Fitting a helical minibinder to ribosome-binding factor A

A phenylalanine sits on a loop of bacterial ribosome-binding factor A, just ahead of a strand in which valine and threonine alternate. Helices bearing both charged and hydrophobic side chains complete the site. The binder is a helical protein of 68 residues that meets this surface with its first and third helices. All structures and outcomes here are computed rather than measured, so every effect on binding should be read as a prediction.

Target sequence: MASFRRIERANELLREIIGDFLVHRMSDPRLQFVTVTEVQLSPDFHYGKVYFTVLGGEQREKEALEALQSAEPIIREEINRSVHWRFIPRLTFIVDKRIEKAMGVLAILDQIAQNKLEGENEPLAREKPASKKVRRKSAK

Starting binder sequence: QSEEEEYRIVFLYVEGNARMAKYQAKKKGNEELVKAIEKVLEEAKEADLKELIEKLKEMVELRIEALQ

Modelled complex:
Amino acid sequence: MASFRRIERANELLREIIGDFLVHRMSDPRLQFVTVTEVQLSPDFHYGKVYFTVLGGEQREKEALEALQSAEPIIREEINRSVHWRFIPRLTFIVDKRIEKAMGVLAILDQIAQNKLEGENEPLAREKPASKKVRRKSAK
Amino acid sequence: QSEEEEYRIVFLYVEGNARMAKYQAKKKGNEELVKAIEKVLEEAKEADLKELIEKLKEMVELRIEALQ
Repeated sequence: MASFRRIERANELLREIIGDFLVHRMSDPRLQFVTVTEVQLSPDFHYGKVYFTVLGGEQREKEALEALQSAEPIIREEINRSVHWRFIPRLTFIVDKRIEKAMGVLAILDQIAQNKLEGENEPLAREKPASKKVRRKSAK
Repeated sequence: QSEEEEYRIVFLYVEGNARMAKYQAKKKGNEELVKAIEKVLEEAKEADLKELIEKLKEMVELRIEALQ
């Protein structure tokens, strides 16, 4: 019981740290629409699964995954500054597809795609959001 | 996969979308939208699974609105 509570609190803490990092350090357009949904630490705290979603379909999922994998060392440094654990977990980023199995979430995603009114970022091949890089650099 | 596990997963999605929607709304200074997002999140805490799915749809729509 106590160890489950400790792991649950640590999971939520990492979700907050990683989510906040992505929100405030998002110069990479591939990460602009990424949402961290859950963190699952191993019981020994050496490894963590970071589940995420991204708007914009499978191509954006691939791009976001690559960007997250590239940012993993910087994300671990941010965790290290925020917590004083003996081990900072290695992170594996996983596209969160669990809700697709549960309930027809595809209809919700279709609604998002149909709302292309927001959608200069719509995943048409014709135009890509390739250019704007936010100057805000990682401070670490 | 039990109904309880489905509930937990859907709620995580509601929360994740709420976090991003609030960030976007705050960035634009749209405090009314922030309040709407928080209200939907609070309602989700009391929802059964069918209602929670509806709250997810509402939250995704608020997230889209926050991008406008």

Every change is made in the binder, and each variant is built from the best design so far and compared with it. The first changes L to Q at position 12 and I to Q at position 64. L12, in the first helix, lies against target E38, and I64, in the third, against target I112. The pair is predicted to render the binder less potent. The variant cannot be placed reliably on the target. Trading hydrophobic side chains for amides may weaken the hold of both helices, but neither change can be blamed alone.

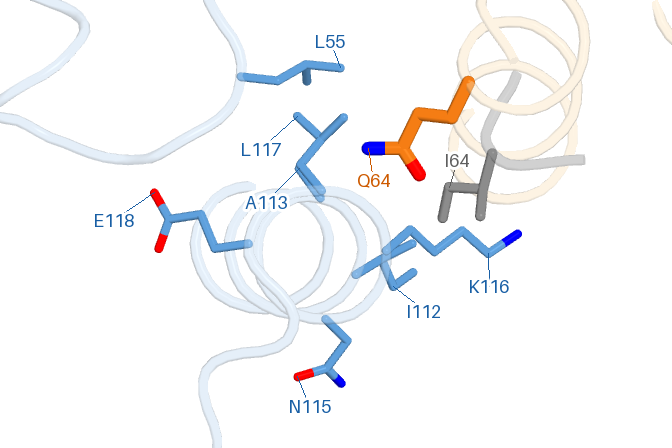
I to Q at position 64, with the old side chain in gray, the new one in orange, and target residues including I112 and K116 in blue. Only one of the repeated predictions is pictured each time, with dashes for its possible hydrogen bonds; the discussion ignores those that don't recur across predictions.

The next variant changes R to M at position 8, E to Y at position 15, R to P at position 63 and I to Y at position 64. R8 and E15 form salt bridges with target E38 and R15, respectively, R63 hydrogen-bonds to target T35, and I64 touches target I112. When these changes are introduced, predicted binding declines. No dependable arrangement of the complex emerges. Proline, which lacks the amide hydrogen that a helix uses, is one plausible cause, and the removal of the charge pairs is another.

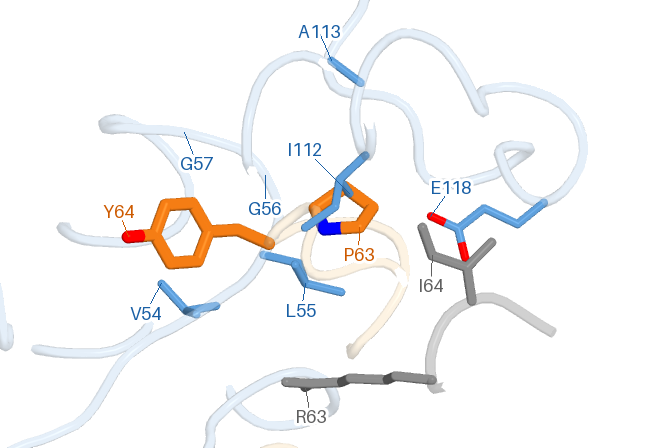
I to Y at position 64 and R to P at position 63, with the variant laid onto the earlier pose near target L55 and I112.

A single change, L to S at position 12, shortens the side chain that rests on target E38. The modelled complex appears about as stable as the starting one. Serine only grazes target T37, and binder R8 loses both its salt bridge to target E38 and its unfavorable closeness to target R98. Those effects may offset each other, and leucine seems dispensable in this setting.

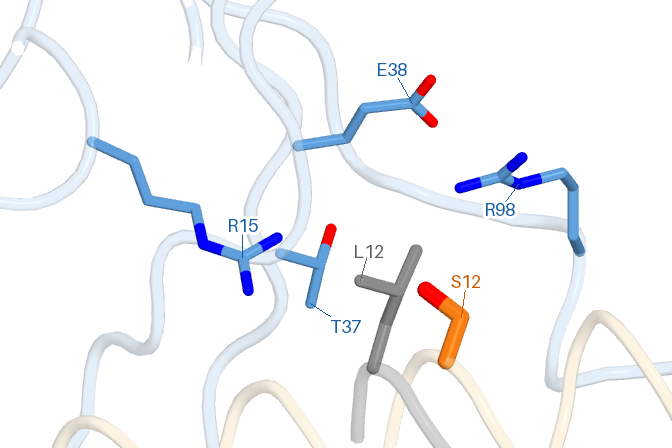
L to S at position 12, near target T37, E38 and R98.

Next door, Y to Q at position 13 removes a ring that lies on target T53 and I99. The predictions suggest that this binder is probably no different in strength. Glutamine keeps both contacts, reaches target T37 and hydrogen-bonds to target T53, while binder Y23 gains a hydrogen bond to target H24. The polar contacts may make up for the lost ring.

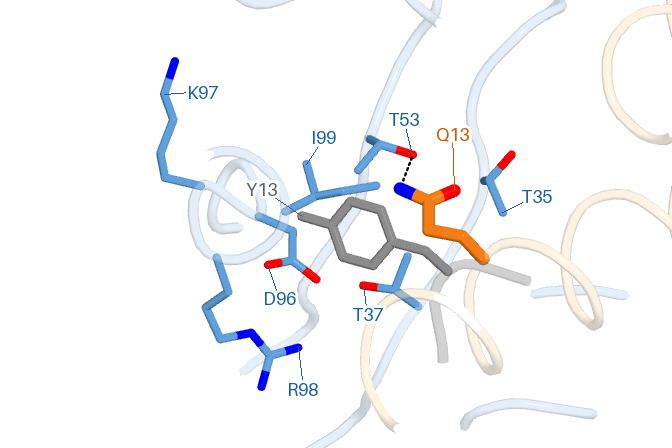
Y to Q at position 13, among target T37, T53 and I99.

Farther along the first helix, R to T at position 19 accompanies Y to W at position 23. R19 pairs with target E16 but sits near the like charge of target R15, and Y23 leans on target V23. The changes leave predicted potency about where it was. Threonine makes no lasting contact, tryptophan spreads over target D20, V23 and H24, and binder R8 loses its salt bridge. Broader packing perhaps balances the lost ion pairs.

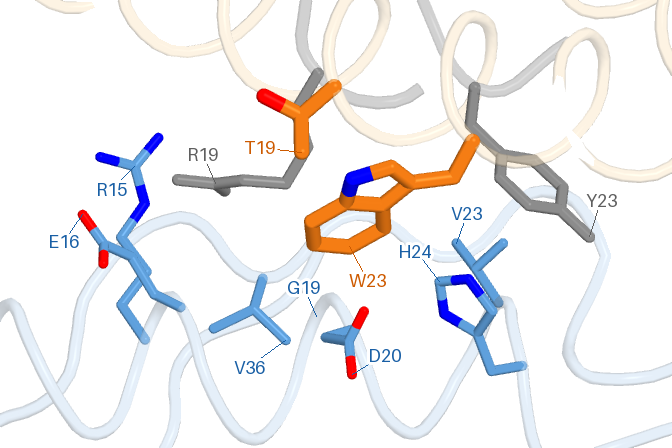
Y to W at position 23 and R to T at position 19, facing target E16, D20, V23 and H24.

Another variant combines I to W at position 9, V to L at position 10, L to Q at position 12 and L to W at position 56. I9 touches target R98 and I99, V10 touches target I99, L12 meets target E38, and L56 just brushes target I99. With these changes in place, computed binding declines. The binder's position becomes uncertain. Larger side chains may crowd target I99, although glutamine at position 12, shared with the first variant, could also contribute.

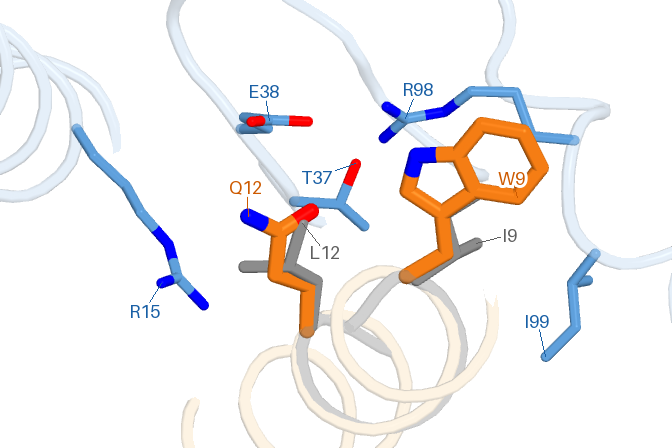
L to Q at position 12 and I to W at position 9, with the variant laid onto the earlier pose near target E38, R98 and I99.

Changing E to L at position 15 takes away the acid that pairs with target R15. In the model, the complex appears about as stable as before. Leucine finds no steady partner, so the salt bridge seems to be worth little, as is common for ion pairs exposed to water. The starting design remains the best so far.

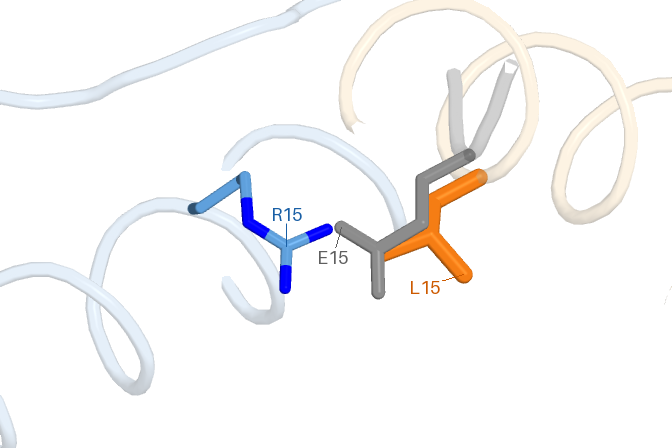
E to L at position 15, opposite target R15.

The change N to T at position 17 alters a first-helix residue that only skims target T35. Carrying it, the binder is predicted to be far stronger, and it becomes the best design so far. T17 hydrogen-bonds to target T35. Elsewhere, binder E6 bonds to the backbone of target M103, binder M20 meets target L22, and binder L56 meets target V105. The shorter side chain probably places its hydroxyl well and lets both helices settle against the target.

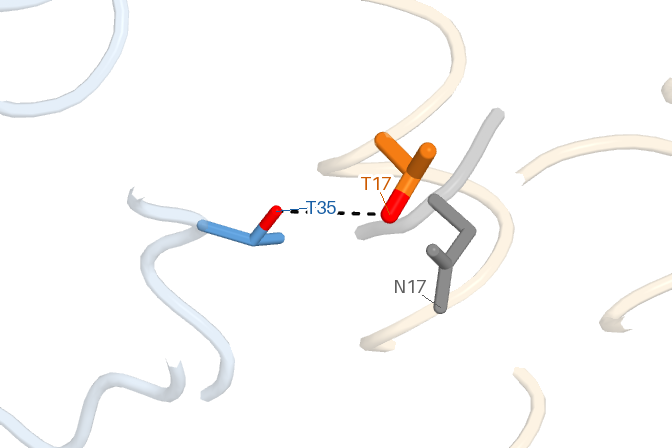
N to T at position 17, beside target T35.

On this new background, Y to W at position 13 comes with I to V at position 37, K to E at position 39 and L to F at position 41. Y13 now touches target T35, T53, I99 and L109, while the others sit in the second helix without regular target contact. The set is expected to render the binder less potent. Tryptophan reaches target T37 and M103 and hydrogen-bonds to target T53, but the binder shifts, losing the hydrogen bonds of its T17 and E6. The larger ring may be what displaces it, though the second-helix changes cannot be excluded.

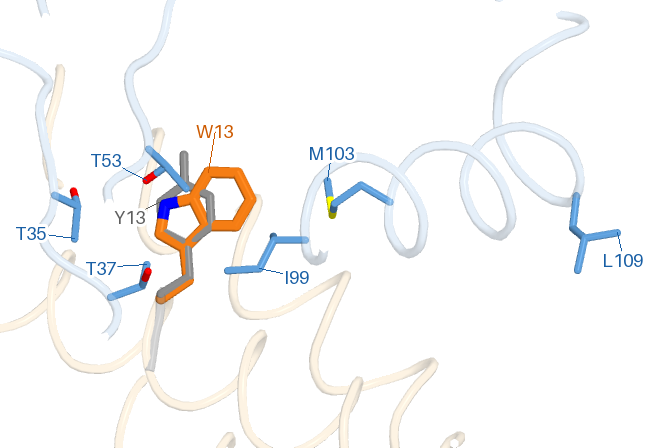
Y to W at position 13, among target T35, T53, I99 and M103.

The change M to R at position 20 replaces a first-helix side chain nestled against target L22, V23 and M26. When it is introduced into the best design so far, predicted binding declines sharply. The model yields no reliable placement, so contacts cannot explain the loss. One possibility is that arginine gives up hydrophobic packing while bringing its charge too near binder R63.

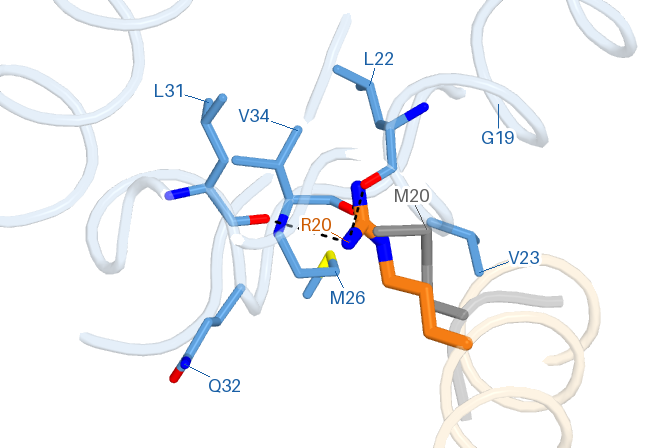
M to R at position 20, near target L22, V23, M26 and Q32.

The next variant changes E to D at position 15, I to V at position 53, R to E at position 63 and L to M at position 67. E15 pairs with target R15, I53 touches target V105, and L67 touches target Q32 and F33. R63 lies on F33, the target's loop phenylalanine, and hydrogen-bonds to target T35 and the backbone of target Q32 and V34. The modelled complex appears far less stable. D15 and V53 keep their contacts, but E63 and M67 retain only target F33, and binder T17 loses its hydrogen bond. Glutamate cannot donate hydrogen bonds to backbone carbonyls, which makes it a likely contributor.

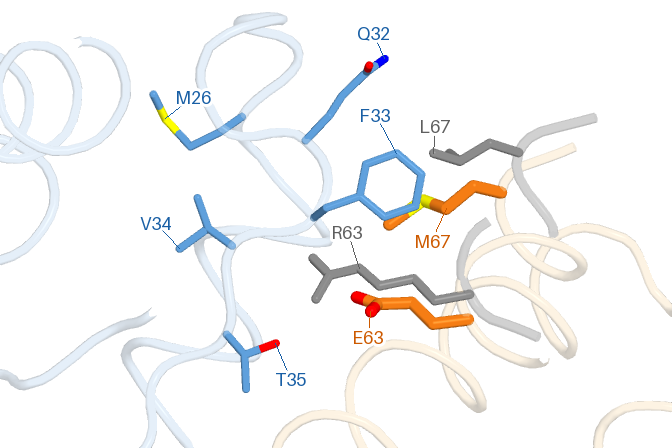
R to E at position 63 and L to M at position 67, by target Q32, F33 and V34.

M to R at position 20 is then paired with R to Y at position 63. This replaces both the methionine on target L22, V23 and M26 and the arginine that holds the target from Q32 to T35. By prediction, this is probably a weaker binder than the best design so far. R20 takes over the hydrogen bonds to target Q32, V34 and T35, while Y63 lies on target F33 and bonds to the backbone of target Q32. However, the binder shifts, and its E6, L12 and E15 lose polar contacts, which may outweigh the gains.

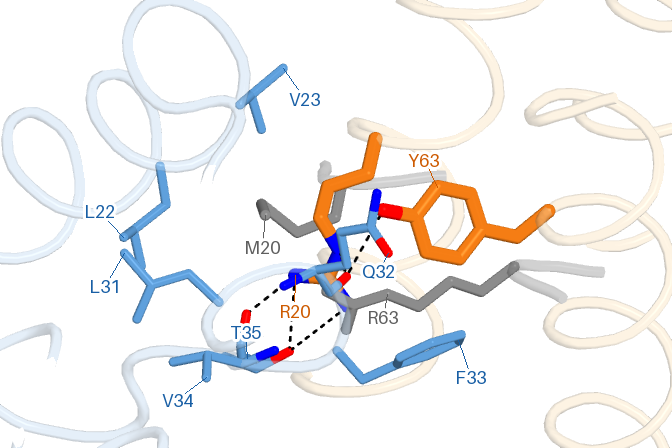
M to R at position 20 and R to Y at position 63, around target Q32, F33, V34 and T35.

Another variant changes Q to H at position 1, E to I at position 6, R to Y at position 8 and R to N at position 63. Q1 and E6 bond to the target backbone at R98 and M103, respectively, R8 pairs with target E38, and R63 grips the backbone around target F33. Together the changes render the binder far less potent in the prediction. H1 has no steady contact, I6 and N63 keep only their packing on target A102 and F33, and Y8 scarcely reaches target E12 and R15. The binder moves, plausibly because polar anchors on both helices disappear at once.

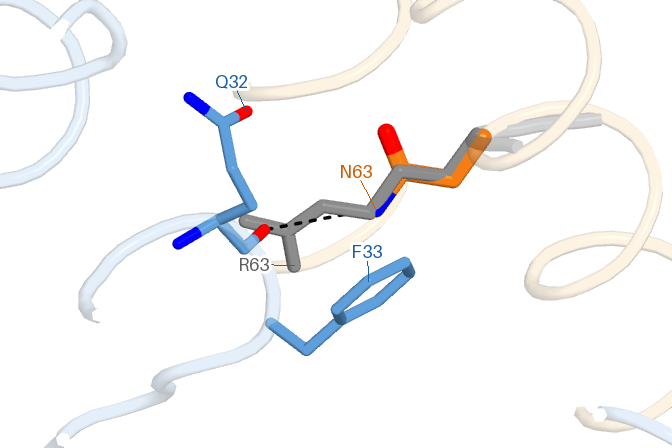
R to N at position 63, with the old binder laid onto the new pose beside target Q32 and F33.

The following variant changes Q to S at position 1, Y to M at position 13, G to T at position 16 and R to Y at position 63. Q1 bonds to the backbone of target R98, Y13 covers target T35, T53, I99 and L109, G16 hardly meets target R15 and T35, and R63 holds the target from Q32 to T35. When these changes are introduced, predicted binding improves, and all are carried forward. S1 has no steady partner, M13 fits against target T35, T53, L55 and I99, T16 rests on target T35, and Y63 on target F33.

The binder also shifts, bringing its R8 and I9 to target T37 and giving up the polar contacts of its E6, L12 and E15. Since the design can improve without those contacts, their loss cannot by itself explain the earlier declines. Threonine may fill space left by glycine while flexible methionine adapts to the strands, but no single change can be credited.

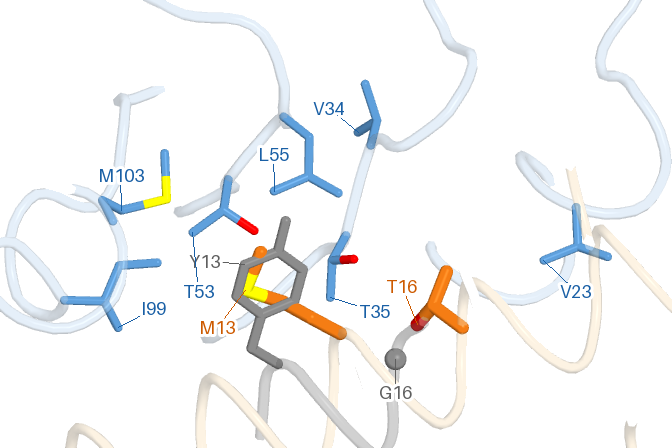
Y to M at position 13 and G to T at position 16, over target T35, T53, L55 and I99.

From that design, M to R at position 20 is combined with Y to K at position 23. M20 now touches only target V23, and Y23 makes glancing contact with target V23 and H24. The computed complex appears more stable, and the variant becomes the best design so far. R20 lies along target V23 and Q32 and hydrogen-bonds to the backbone of target L31, Q32 and V34. K23 bonds to the backbone of target V23 and H24, and binder Y63 gains a bond to that of target Q32.

Both new side chains are donors suited to exposed carbonyls. The arginine that was so costly alone may fit now because binder R63 no longer competes for the same backbone. That cannot be the whole explanation, since R20 with Y63 fared worse earlier, so the lysine or the other intervening changes probably matter too.

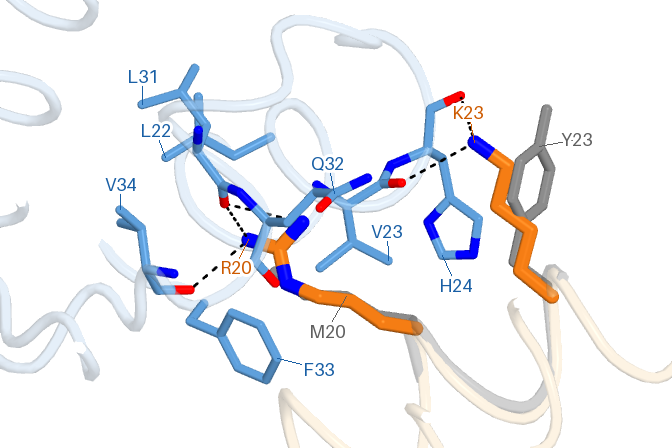
M to R at position 20 and Y to K at position 23, beside target V23, H24, L31, Q32 and V34.

The change L to P at position 12 replaces a side chain now resting on target R15 and T37. Carrying it, the binder is expected to be weaker than the best design so far. Proline only brushes target R15, T35 and V36. Because serine was tolerated here in the starting design, distortion of the helix may matter more than the lost packing.

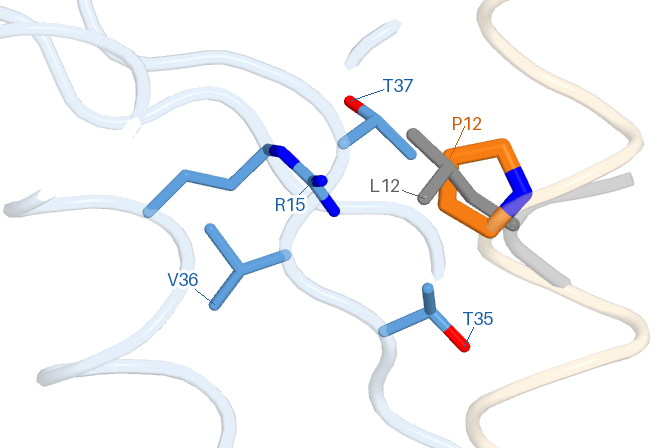
L to P at position 12, near target R15, T35, V36 and T37.

In the second helix, L to F at position 41 enlarges a residue with no regular target contact. It renders the binder neither more nor less potent in the prediction, and is not kept. Phenylalanine also stays off the target, which probably explains the lack of effect.

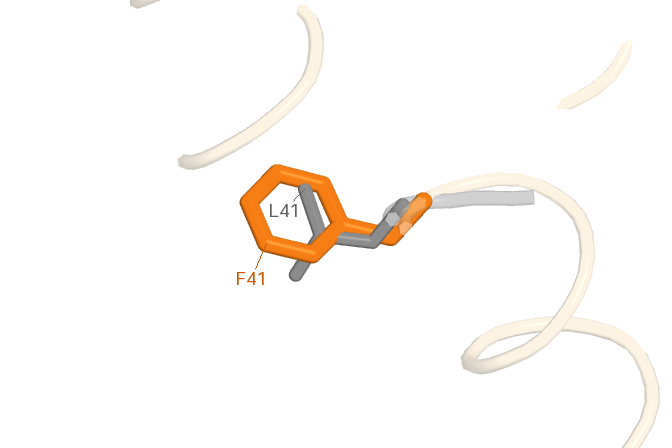
L to F at position 41, with no target residue close enough to be drawn.

The best design overall carries Q to S at position 1, Y to M at position 13, G to T at position 16, N to T at position 17, M to R at position 20, Y to K at position 23 and R to Y at position 63. It is predicted to bind far better than the starting design, and its interface is modelled with confidence.

Final binder sequence: SSEEEEYRIVFLMVETTARRAKKQAKKKGNEELVKAIEKVLEEAKEADLKELIEKLKEMVELYIEALQ

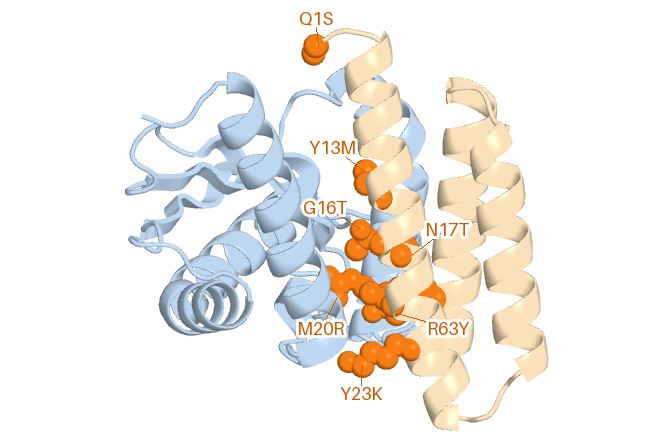
The whole final complex, with the target in pale blue, the binder in pale orange, and side chains that differ from the start as orange spheres.

Against this target, the predictions favor a first helix that fits closely over the threonines of the strands. Threonine at binder position 17 gives the only gain traced to a single change, although its hydrogen bond is not among the final contacts. Around it, the favored binder has T16 on target T35, a flexible M13 reaching target T53, L55 and I99, and an aliphatic I9 on target T37, R98 and I99. Binder E5 and R8 add salt bridges to target R98 and E38.

Around target F33, the predictions favor long hydrogen-bond donors that reach the backbone, best supplied here by binder R20 and K23, with Y63 against the ring. These residues work in context, and arginine at positions 20 and 63 together is disfavored. The third helix offers aliphatic side chains at positions 53, 56, 60 and 64 to target V105, L109 and I112, whereas the salt bridges from binder positions 15 and 19 seem expendable. The predictions argue against proline in the contacting helices and, less certainly because these changes came in groups, against tryptophan at position 9 or 13, glutamate or asparagine at position 63, and glutamine or tyrosine at position 64.